The binder covered a largely nonpolar patch of a CENP-V/GFA domain-containing protein from Pseudomonadota, where strands lay beside a loop of proline, valine, phenylalanine and glycine. This surface offered side chains to pack against and exposed backbone for hydrogen bonds.

Target sequence: MTVMLTGQCQCGAIRYTVQGDPAYSALCHCGDCRASAGAPMVGWALFPEDKLIISGEPVSYRSSENAIRQFCGTCGTGLFYRNPVVFPGGIDLQTATLDDQDAIPPQAHIQWAEAAPWVKAIQDLPRFDRYPEAP

The starting binder was a nanobody (VHH): QWQLVESGGGLVQAGGSLRLSCTASGFKSRILHMGWYRQTAGNEREWVAFIFSNDDTVYADSVKGRFTISRDNAKNTVYLQMNSLKPEDTAVYYCAATVLTEEGFELYWGQGTPVTVSS

In silico complex, binder last:
Amino acid sequence: MTVMLTGQCQCGAIRYTVQGDPAYSALCHCGDCRASAGAPMVGWALFPEDKLIISGEPVSYRSSENAIRQFCGTCGTGLFYRNPVVFPGGIDLQTATLDDQDAIPPQAHIQWAEAAPWVKAIQDLPRFDRYPEAP
Amino acid sequence: QWQLVESGGGLVQAGGSLRLSCTASGFKSRILHMGWYRQTAGNEREWVAFIFSNDDTVYADSVKGRFTISRDNAKNTVYLQMNSLKPEDTAVYYCAATVLTEEGFELYWGQGTPVTVSS
């Protein structure tokens, strides 16, 4: 059975469909991912490029010699990561951009050594369904 | 100590076939995918075909339809079936593995196995 999923940037200018299961799904805590997304961690799922169809024109940023990050030039949403040397023919998508946020849950944390100390204890924070009540 | 051990290279006439094998052992971290690069004289290595941990495959345009990559998980071995070989396929073929380590994605290489396709 072929799984067909969709995702998009915040403004909808970039949309994608993806087929099949990812080779991995993980939460990355590295500093480059945190800076790129402005977030404490980023979810990634790796697919063959030919399983992904992109509508719209993402902007590319060469973040290192071989690493390319792609984002929406209109709204700034990070979408894809490519490294043609390390995983040729492959593409990472940011799982938070999937229309169904439960479609590809992470299987692991990676770069855990770079996670902020408070992230390592995030389950201990109080949880409010909306906003905390005034005292 | 990790190893990537290739075999199956050699001399073949154009239109012929070869089957390359690569066995991985001793890796402490997860191998995300394995496959093959090749290098012709005076050029940089170029990727050929890779198989991901979920058995999805990718091929360079120059080999699509002629080469098939497959895997035997029990032996931790990948194979490259090369059919309809052309003189342009003459190269040293390197097994490669992409590994997720504490330092990120790292690419590891075998020693290479030469393939010569004569006209």
């Amino acid at each position: 059975m072929t799984v067909m999923l969709t995702g998009q940037c915040q403004c909808g200018a970039i949309r994608y469909t993806v087929q099949g299961d990812p080779a991995y799904s993980a939460l990355c805590h590295c500093g480059d991912c945190r800076a790129s997304a402005g977030a404490p961690m980023v979810g990634w799922a790796l697919f063959p490029e030919d399983k992904l169809i992109i509508s719209g024109e993402p902007v590319s940023y060469r973040s290192s010699e071989n690493a390319i990050r792609q984002f929406c030039g209109t709204c700034g949403t990070g979408l894809f990561y490519r490294n043609p040397v390390v995983f040729p023919g492959g593409i990472d998508l940011q799982t938070a951009t999937l229309d169904d946020q439960d479609a590809i849950p992470p299987q692991a944390h990676i770069q855990w050594a770079e996670a902020a100390p408070w992230v390592k204890a995030i389950q201990d924070l109080p949880r409010f369904d909306r906003y905390p009540e005034a005292p | 100590q990790w190893q990537l051990v290739e075999s199956g290279g050699g001399l073949v006439q154009a239109g012929g076939s070869l089957r390359l094998s690569c066995t991985a052992s001793g890796f402490k971290s997860r191998i995300l995918h394995m496959g093959w690069y090749r290098q012709t004289a005076g050029n940089e290595r170029e990727w050929v075909a890779f198989i991901f941990s979920n058995d999805d495959t990718v091929y360079a345009d120059s080999v699509k339809g002629r080469f098939t990559i497959s895997r035997d998980n029990a032996k931790n071995t990948v194979y490259l079936q090369m059919n309809s070989l052309k003189p342009e396929d003459t190269a040293v073929y390197y097994c490669a593995a992409t590994v997720l380590t504490e330092e990120g994605f790292e690419l590891y290489w075998g020693q290479g196995t030469p393939v010569t396709v004569s006209s």

Residues are numbered sequentially along each chain, without an antibody numbering scheme. The target patch comprised D21 to Y24, the region around L46 and P48, the loop from P84 to G89, and I110. All structures here were predicted, and every verdict on binding was computed from them rather than measured. Each round changed the parent, meaning the best design up to that point.

## Round 1: F105→W

In the binder's CDR3, F105 lay against target Y24, V86 and F87. Enlarging it to tryptophan was predicted to be harmless but no help, so the parent stayed. W105 kept only the contact with Y24, and its broader ring may have made up for the others.

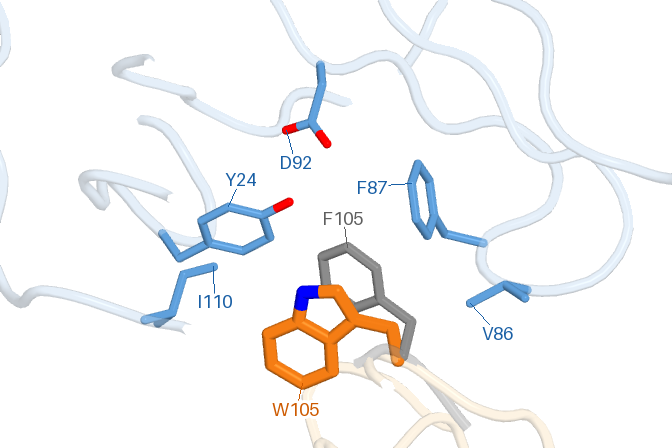
F105→W near target Y24, V86 and F87, with the old side chain gray, the new one orange and target residues blue. These views use one predicted model apiece and draw its polar contacts as dashes; the text counts only contacts that most of the models share.

## Round 2: L100→I

Binder L100, also in CDR3, touched target I110. Its isomer isoleucine left predicted binding about the same and was not kept. I100 had no stable partner on the target, suggesting that the contact with I110 had contributed little.

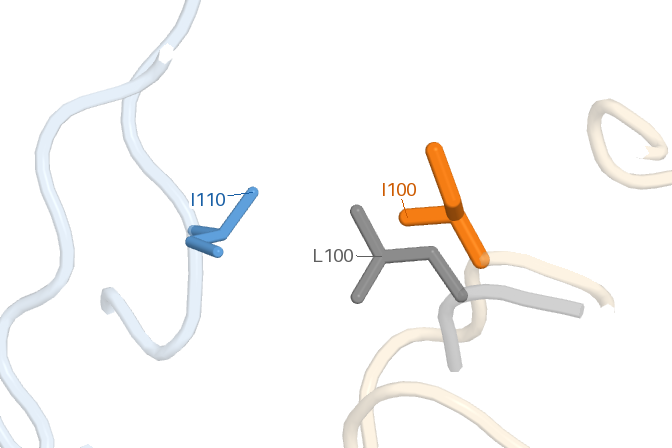
L100→I beside target I110.

## Round 3: D56→R/F105→V

D56 in CDR2 rested on target P48, while binder F105 met target Y24, V86 and F87. Reversing the charge of one and shrinking the other was predicted to weaken binding greatly, and the pair was dropped. The binder could not be placed reliably, so no new contacts could be read. Loss of the aromatic ring was a plausible cause, but neither change was tested alone.

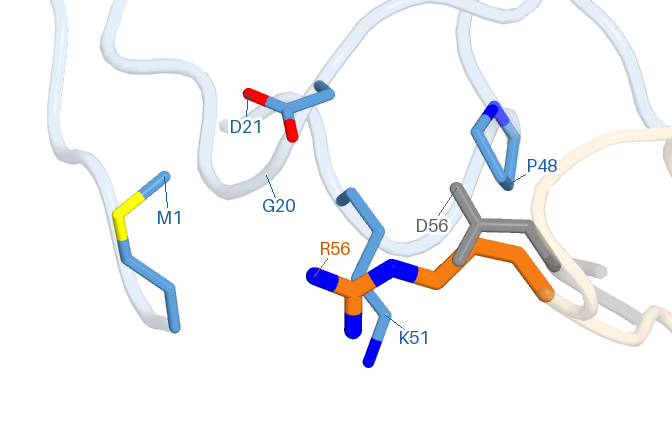
D56→R with target D21, P48 and K51.

## Round 4: L32→I/S53→I

L32 in CDR1 touched target Y24, and S53 in CDR2 hydrogen-bonded to the backbone of target A23. With isoleucine at both positions, the design was predicted to bind better and became the parent.

I32 still met Y24, and I53 now packed against A23. Binder H33 gained packing and a backbone hydrogen bond with target P88, while binder R30 lost its bond to A23. Covering the alanine with a nonpolar side chain may have outweighed the lost bonds, though the credit belonged to the pair.

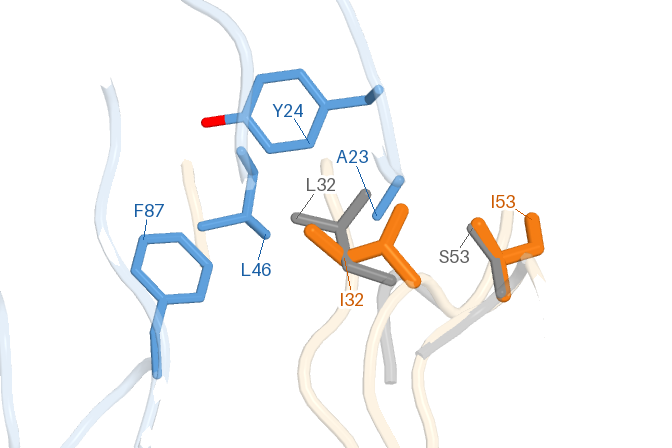
L32→I/S53→I with target A23 and Y24.

## Round 5: D56→H

Binder D56, lying against target P48, was changed to histidine. This was expected to reduce affinity, and aspartate stayed. H56 touched both P48 and target K51, but binder N54 no longer packed on target A23. The ring may have disturbed CDR2, or a negative charge may have been better suited to the nearby lysine.

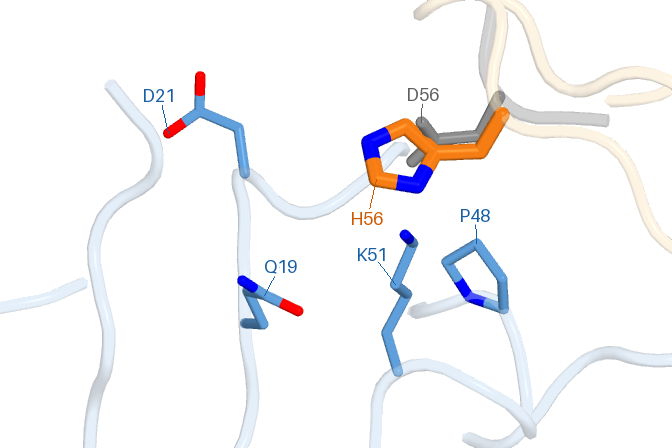
D56→H near target P48 and K51.

## Round 6: H33→Q/E106→I

H33 in CDR1 contacted target F87 and P88 and hydrogen-bonded to the P88 backbone, whereas E106 in CDR3 had no lasting target contact. The double change gave a better predicted binder, which was carried forward.

Q33 reproduced the histidine's contacts, I106 stayed off the target, and the backbone of binder E103 lost a hydrogen bond to target Q111. These contacts did not explain the gain. Flexible glutamine might have bonded with better geometry, or I106 might have influenced the shape of CDR3.

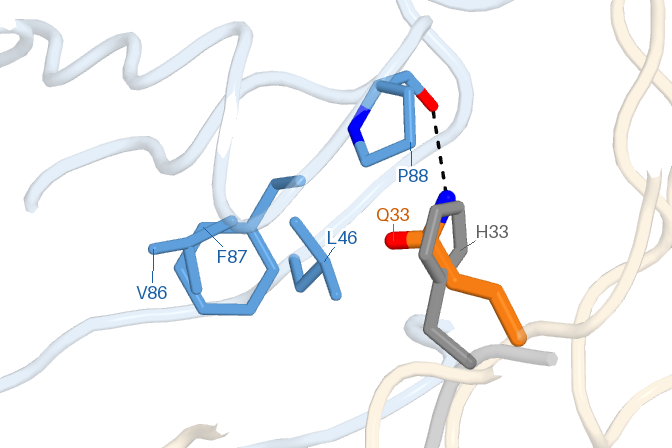
H33→Q with target V86, F87 and P88.

## Round 7: F52→Y

F52 in CDR2 sat among target A23, L46 and P48. Adding a hydroxyl to its ring was predicted to be harmful, and the parent was retained. Y52 lost touch with L46. Binder Q33 left target P88 and bonded to the backbone of target V86, against which binder T98 no longer packed. The nonpolar pocket probably accommodated the hydroxyl poorly, shifting the neighbouring contacts.

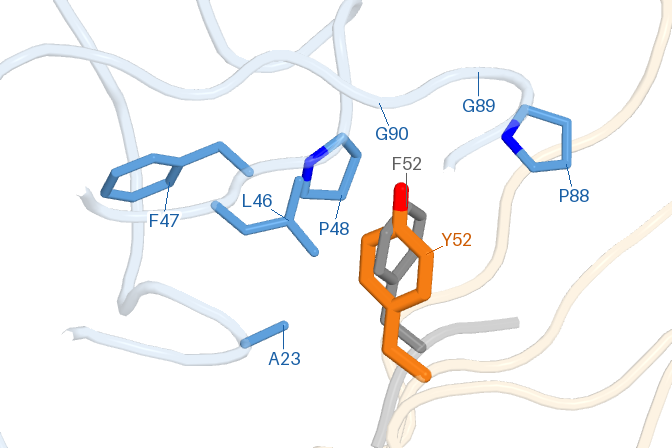
F52→Y among target A23, L46 and P48.

## Round 8: I53→M

Methionine replaced binder I53, which had covered target A23. The variant was predicted to bind worse and was set aside. M53 made no consistent target contact. Being hydrophobic was apparently not enough here, and the branched, less flexible isoleucine probably held its place against the alanine more readily.

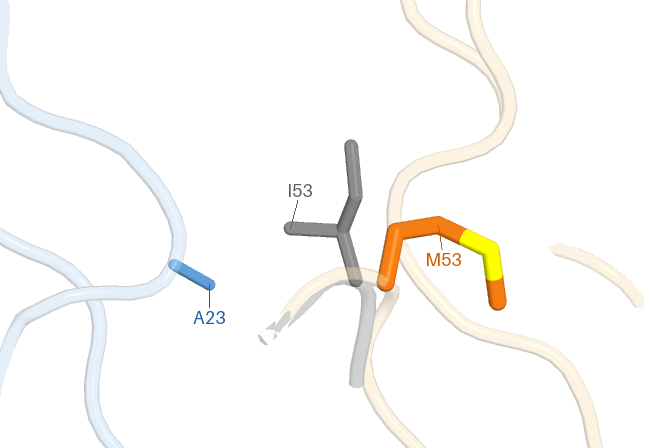
I53→M beside target A23.

## Round 9: I32→W/N54→L

Binder I32 leaned on target Y24, and N54 in CDR2 hydrogen-bonded to the backbone of target D21. Together, tryptophan and leucine were expected to reduce affinity sharply, and neither was kept. No dependable model of the complex emerged. Tryptophan may have been too bulky, and a leucine side chain cannot form hydrogen bonds, so either could have contributed.

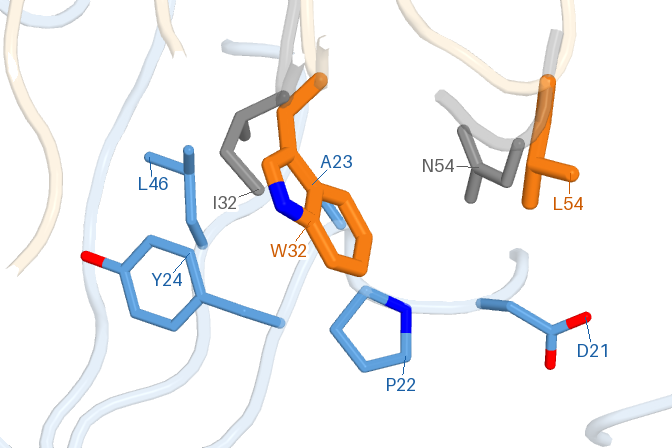
I32→W/N54→L with target D21, P22, A23 and Y24.

## Round 10: T98→Q/F105→L

In CDR3, T98 hydrogen-bonded to the backbone of target V86 and packed against V86 and F87, while F105 touched target Y24 and F87. Changing both produced a far poorer predicted binder, leaving the parent in place. Its position on the target was too uncertain to assign contacts. Glutamine may have been too long for the threonine's close-range bond, with loss of the aromatic ring adding to the cost.

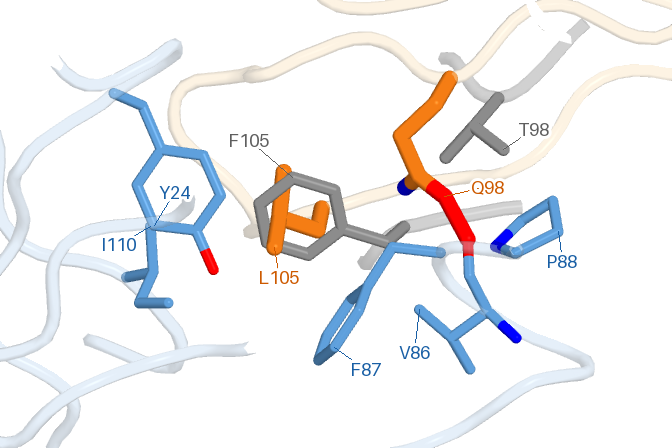
T98→Q/F105→L with target Y24, V86 and F87.

## Round 11: I32→L/Q33→H

These changes restored the starting CDR1. Binder I32 had touched target Y24, and Q33 had met target F87 and P88, bonding to the latter's backbone. The reversal was predicted to weaken binding and was not adopted. L32 and H33 made the same contacts, which left the difference unexplained. At least one of I32 and Q33 seemed to matter, perhaps through a subtly better fit.

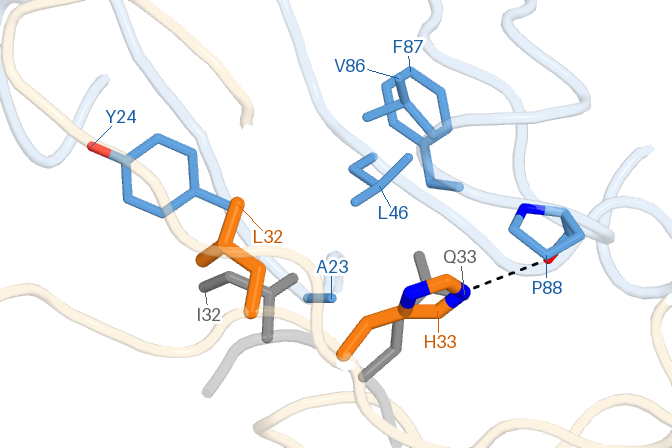
I32→L/Q33→H with target Y24, F87 and P88.

## Round 12: L107→P

L107, near the end of CDR3, only grazed target V85. Proline there was predicted to strengthen binding, and this design became the parent. P107 itself just brushed target V85 and V86, but W109 in the binder's framework now packed against V85. Because proline restricts the backbone, the benefit may have been indirect, coming from a loop shape that brought the tryptophan to the target.

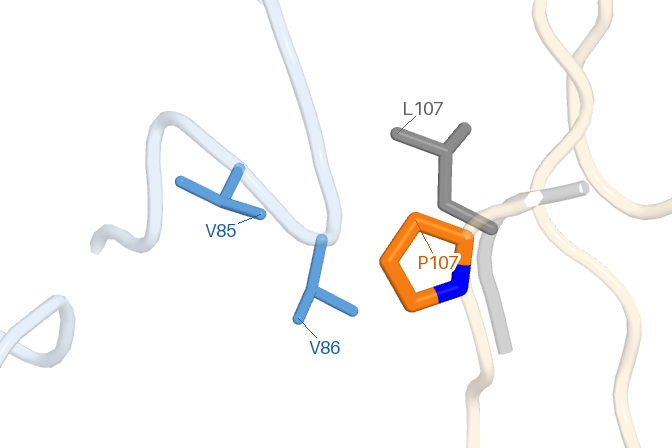
L107→P near target V85 and V86.

## Round 13: N54→I/T57→W

In this parent's CDR2, N54 bonded to the backbone of target D21 and P22 and touched A23, while T57 made glancing contact with target P48 and D50. The two hydrophobic replacements were predicted to be harmful and were discarded.

I54 lay against P22 and A23 without the hydrogen bonds, and W57 remained peripheral despite its size. Binder D56 gained a salt bridge to target K51, while binder V58 lost P48. The missing backbone bonds were a likely cost, although the tryptophan could not be cleared of blame.

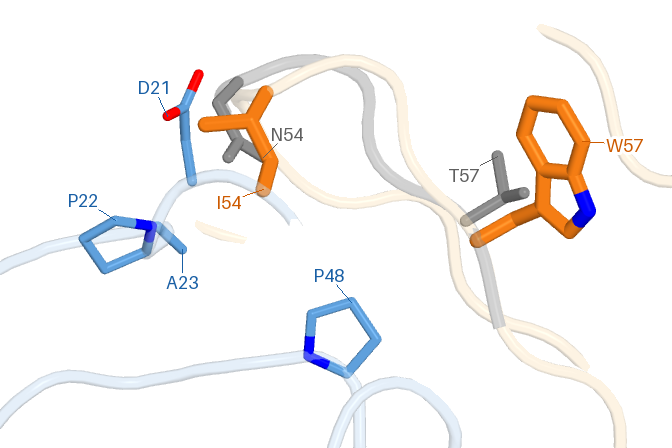
N54→I/T57→W with target D21, P22, A23 and P48.

## Round 14: N54→M/F105→L

Methionine replaced binder N54, the partner of target D21, P22 and A23, and leucine replaced binder F105, which met target Y24 and F87. The result was a poorer predicted binder, so the parent stood.

M54 packed on target P22, A23 and P48, and L105 on target Y24, V86 and F87. Other gains included a salt bridge from binder D56 to target K51, but binder Q33 and F52 lost packing on P88 and A23, respectively. The added contacts apparently could not offset these losses and that of the asparagine's bonds. Since L105 allowed a well-defined complex here, T98→Q became the stronger suspect in round 10, though the parents differed.

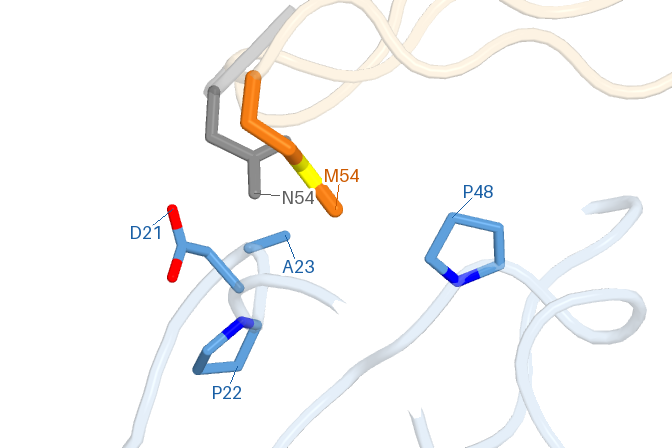
N54→M with target D21, P22, A23 and P48.

## Round 15: F50→M/F52→H

Two CDR2 rings were changed: F50, which rested on target P88, and F52, which met target A23, L46 and P48. The design was predicted to bind far worse and went no further.

M50 and H52 kept those partners, but binder Q33 moved from P88 to the backbone of target V86, and binder Y37 lost its bond to target P84. Binder I32 and L100 gained contact with target Y24 and I110, respectively. A flexible chain and a smaller, polar ring probably filled these sites less well, loosening the hold on the target loop.

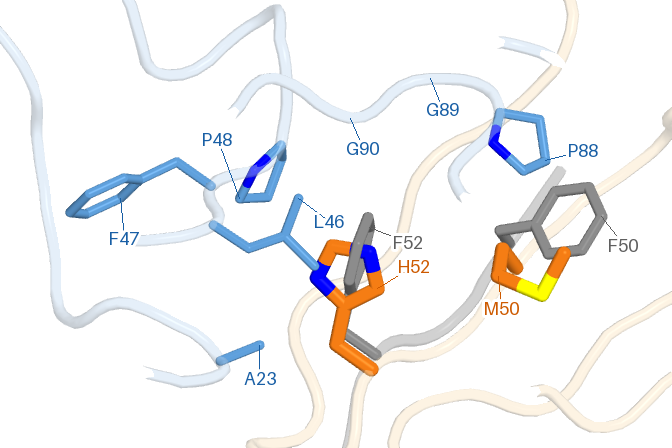
F50→M/F52→H with target A23, L46, P48 and P88.

## Round 16: Q33→V/F105→I

Binder Q33 packed on target F87 and P88 and bonded to the P88 backbone, and binder F105 lay against target Y24 and F87. Branched aliphatic residues at both positions were expected to reduce affinity greatly, and the parent was kept. V33 merely skimmed target L46 and F87, and I105 reached only target V86. Losing the hydrogen bond along with the aromatic packing probably accounted for the drop.

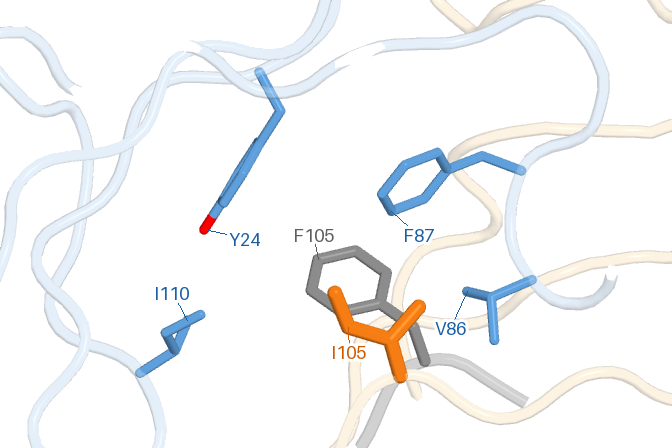
F105→I with target Y24, V86 and F87.

## What the target wanted

The best design came from round 12 and carried L32→I/H33→Q/S53→I/E106→I/L107→P. It had a confidently modelled interface and was predicted to bind far better than the starting nanobody.

Final sequence: QWQLVESGGGLVQAGGSLRLSCTASGFKSRIIQMGWYRQTAGNEREWVAFIFINDDTVYADSVKGRFTISRDNAKNTVYLQMNSLKPEDTAVYYCAATVLTEEGFIPYWGQGTPVTVSS

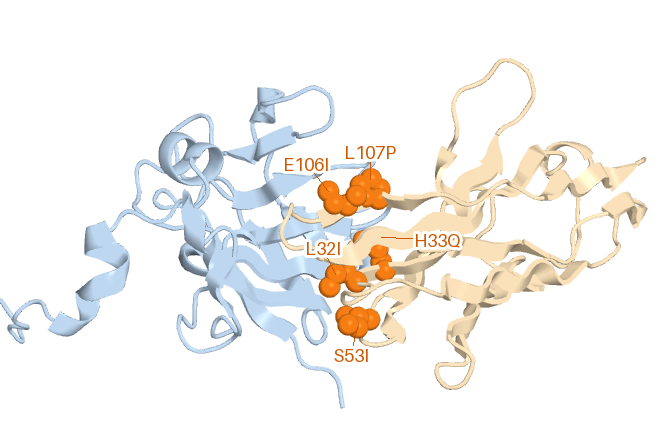
The final complex, with the target pale blue, the binder pale orange and side chains that differ from the start as orange spheres.

The predictions favored a binder that paired close nonpolar packing with hydrogen bonds to the target's backbone. Binder Q33, Y37 and T98 supplied those bonds along the target loop from P84 to P88, and binder N54 did so at target D21 and P22. Aromatic side chains did much of the packing: binder W47 and F50 on target P88, F52 among target A23, L46 and P48, and W109 on target V85. Binder position 105 fared best with phenylalanine or tryptophan, although smaller residues were tried only alongside other changes.

They also favored isoleucine over methionine at binder position 53, aspartate over histidine at 56, and proline at 107, while position 100 tolerated either leucine or isoleucine. They argued against a more polar ring at 52 and, on the evidence of paired changes, against great bulk at 32, a longer side chain at 98, and trading the hydrogen-bonding amides at 33 and 54 for hydrophobic side chains.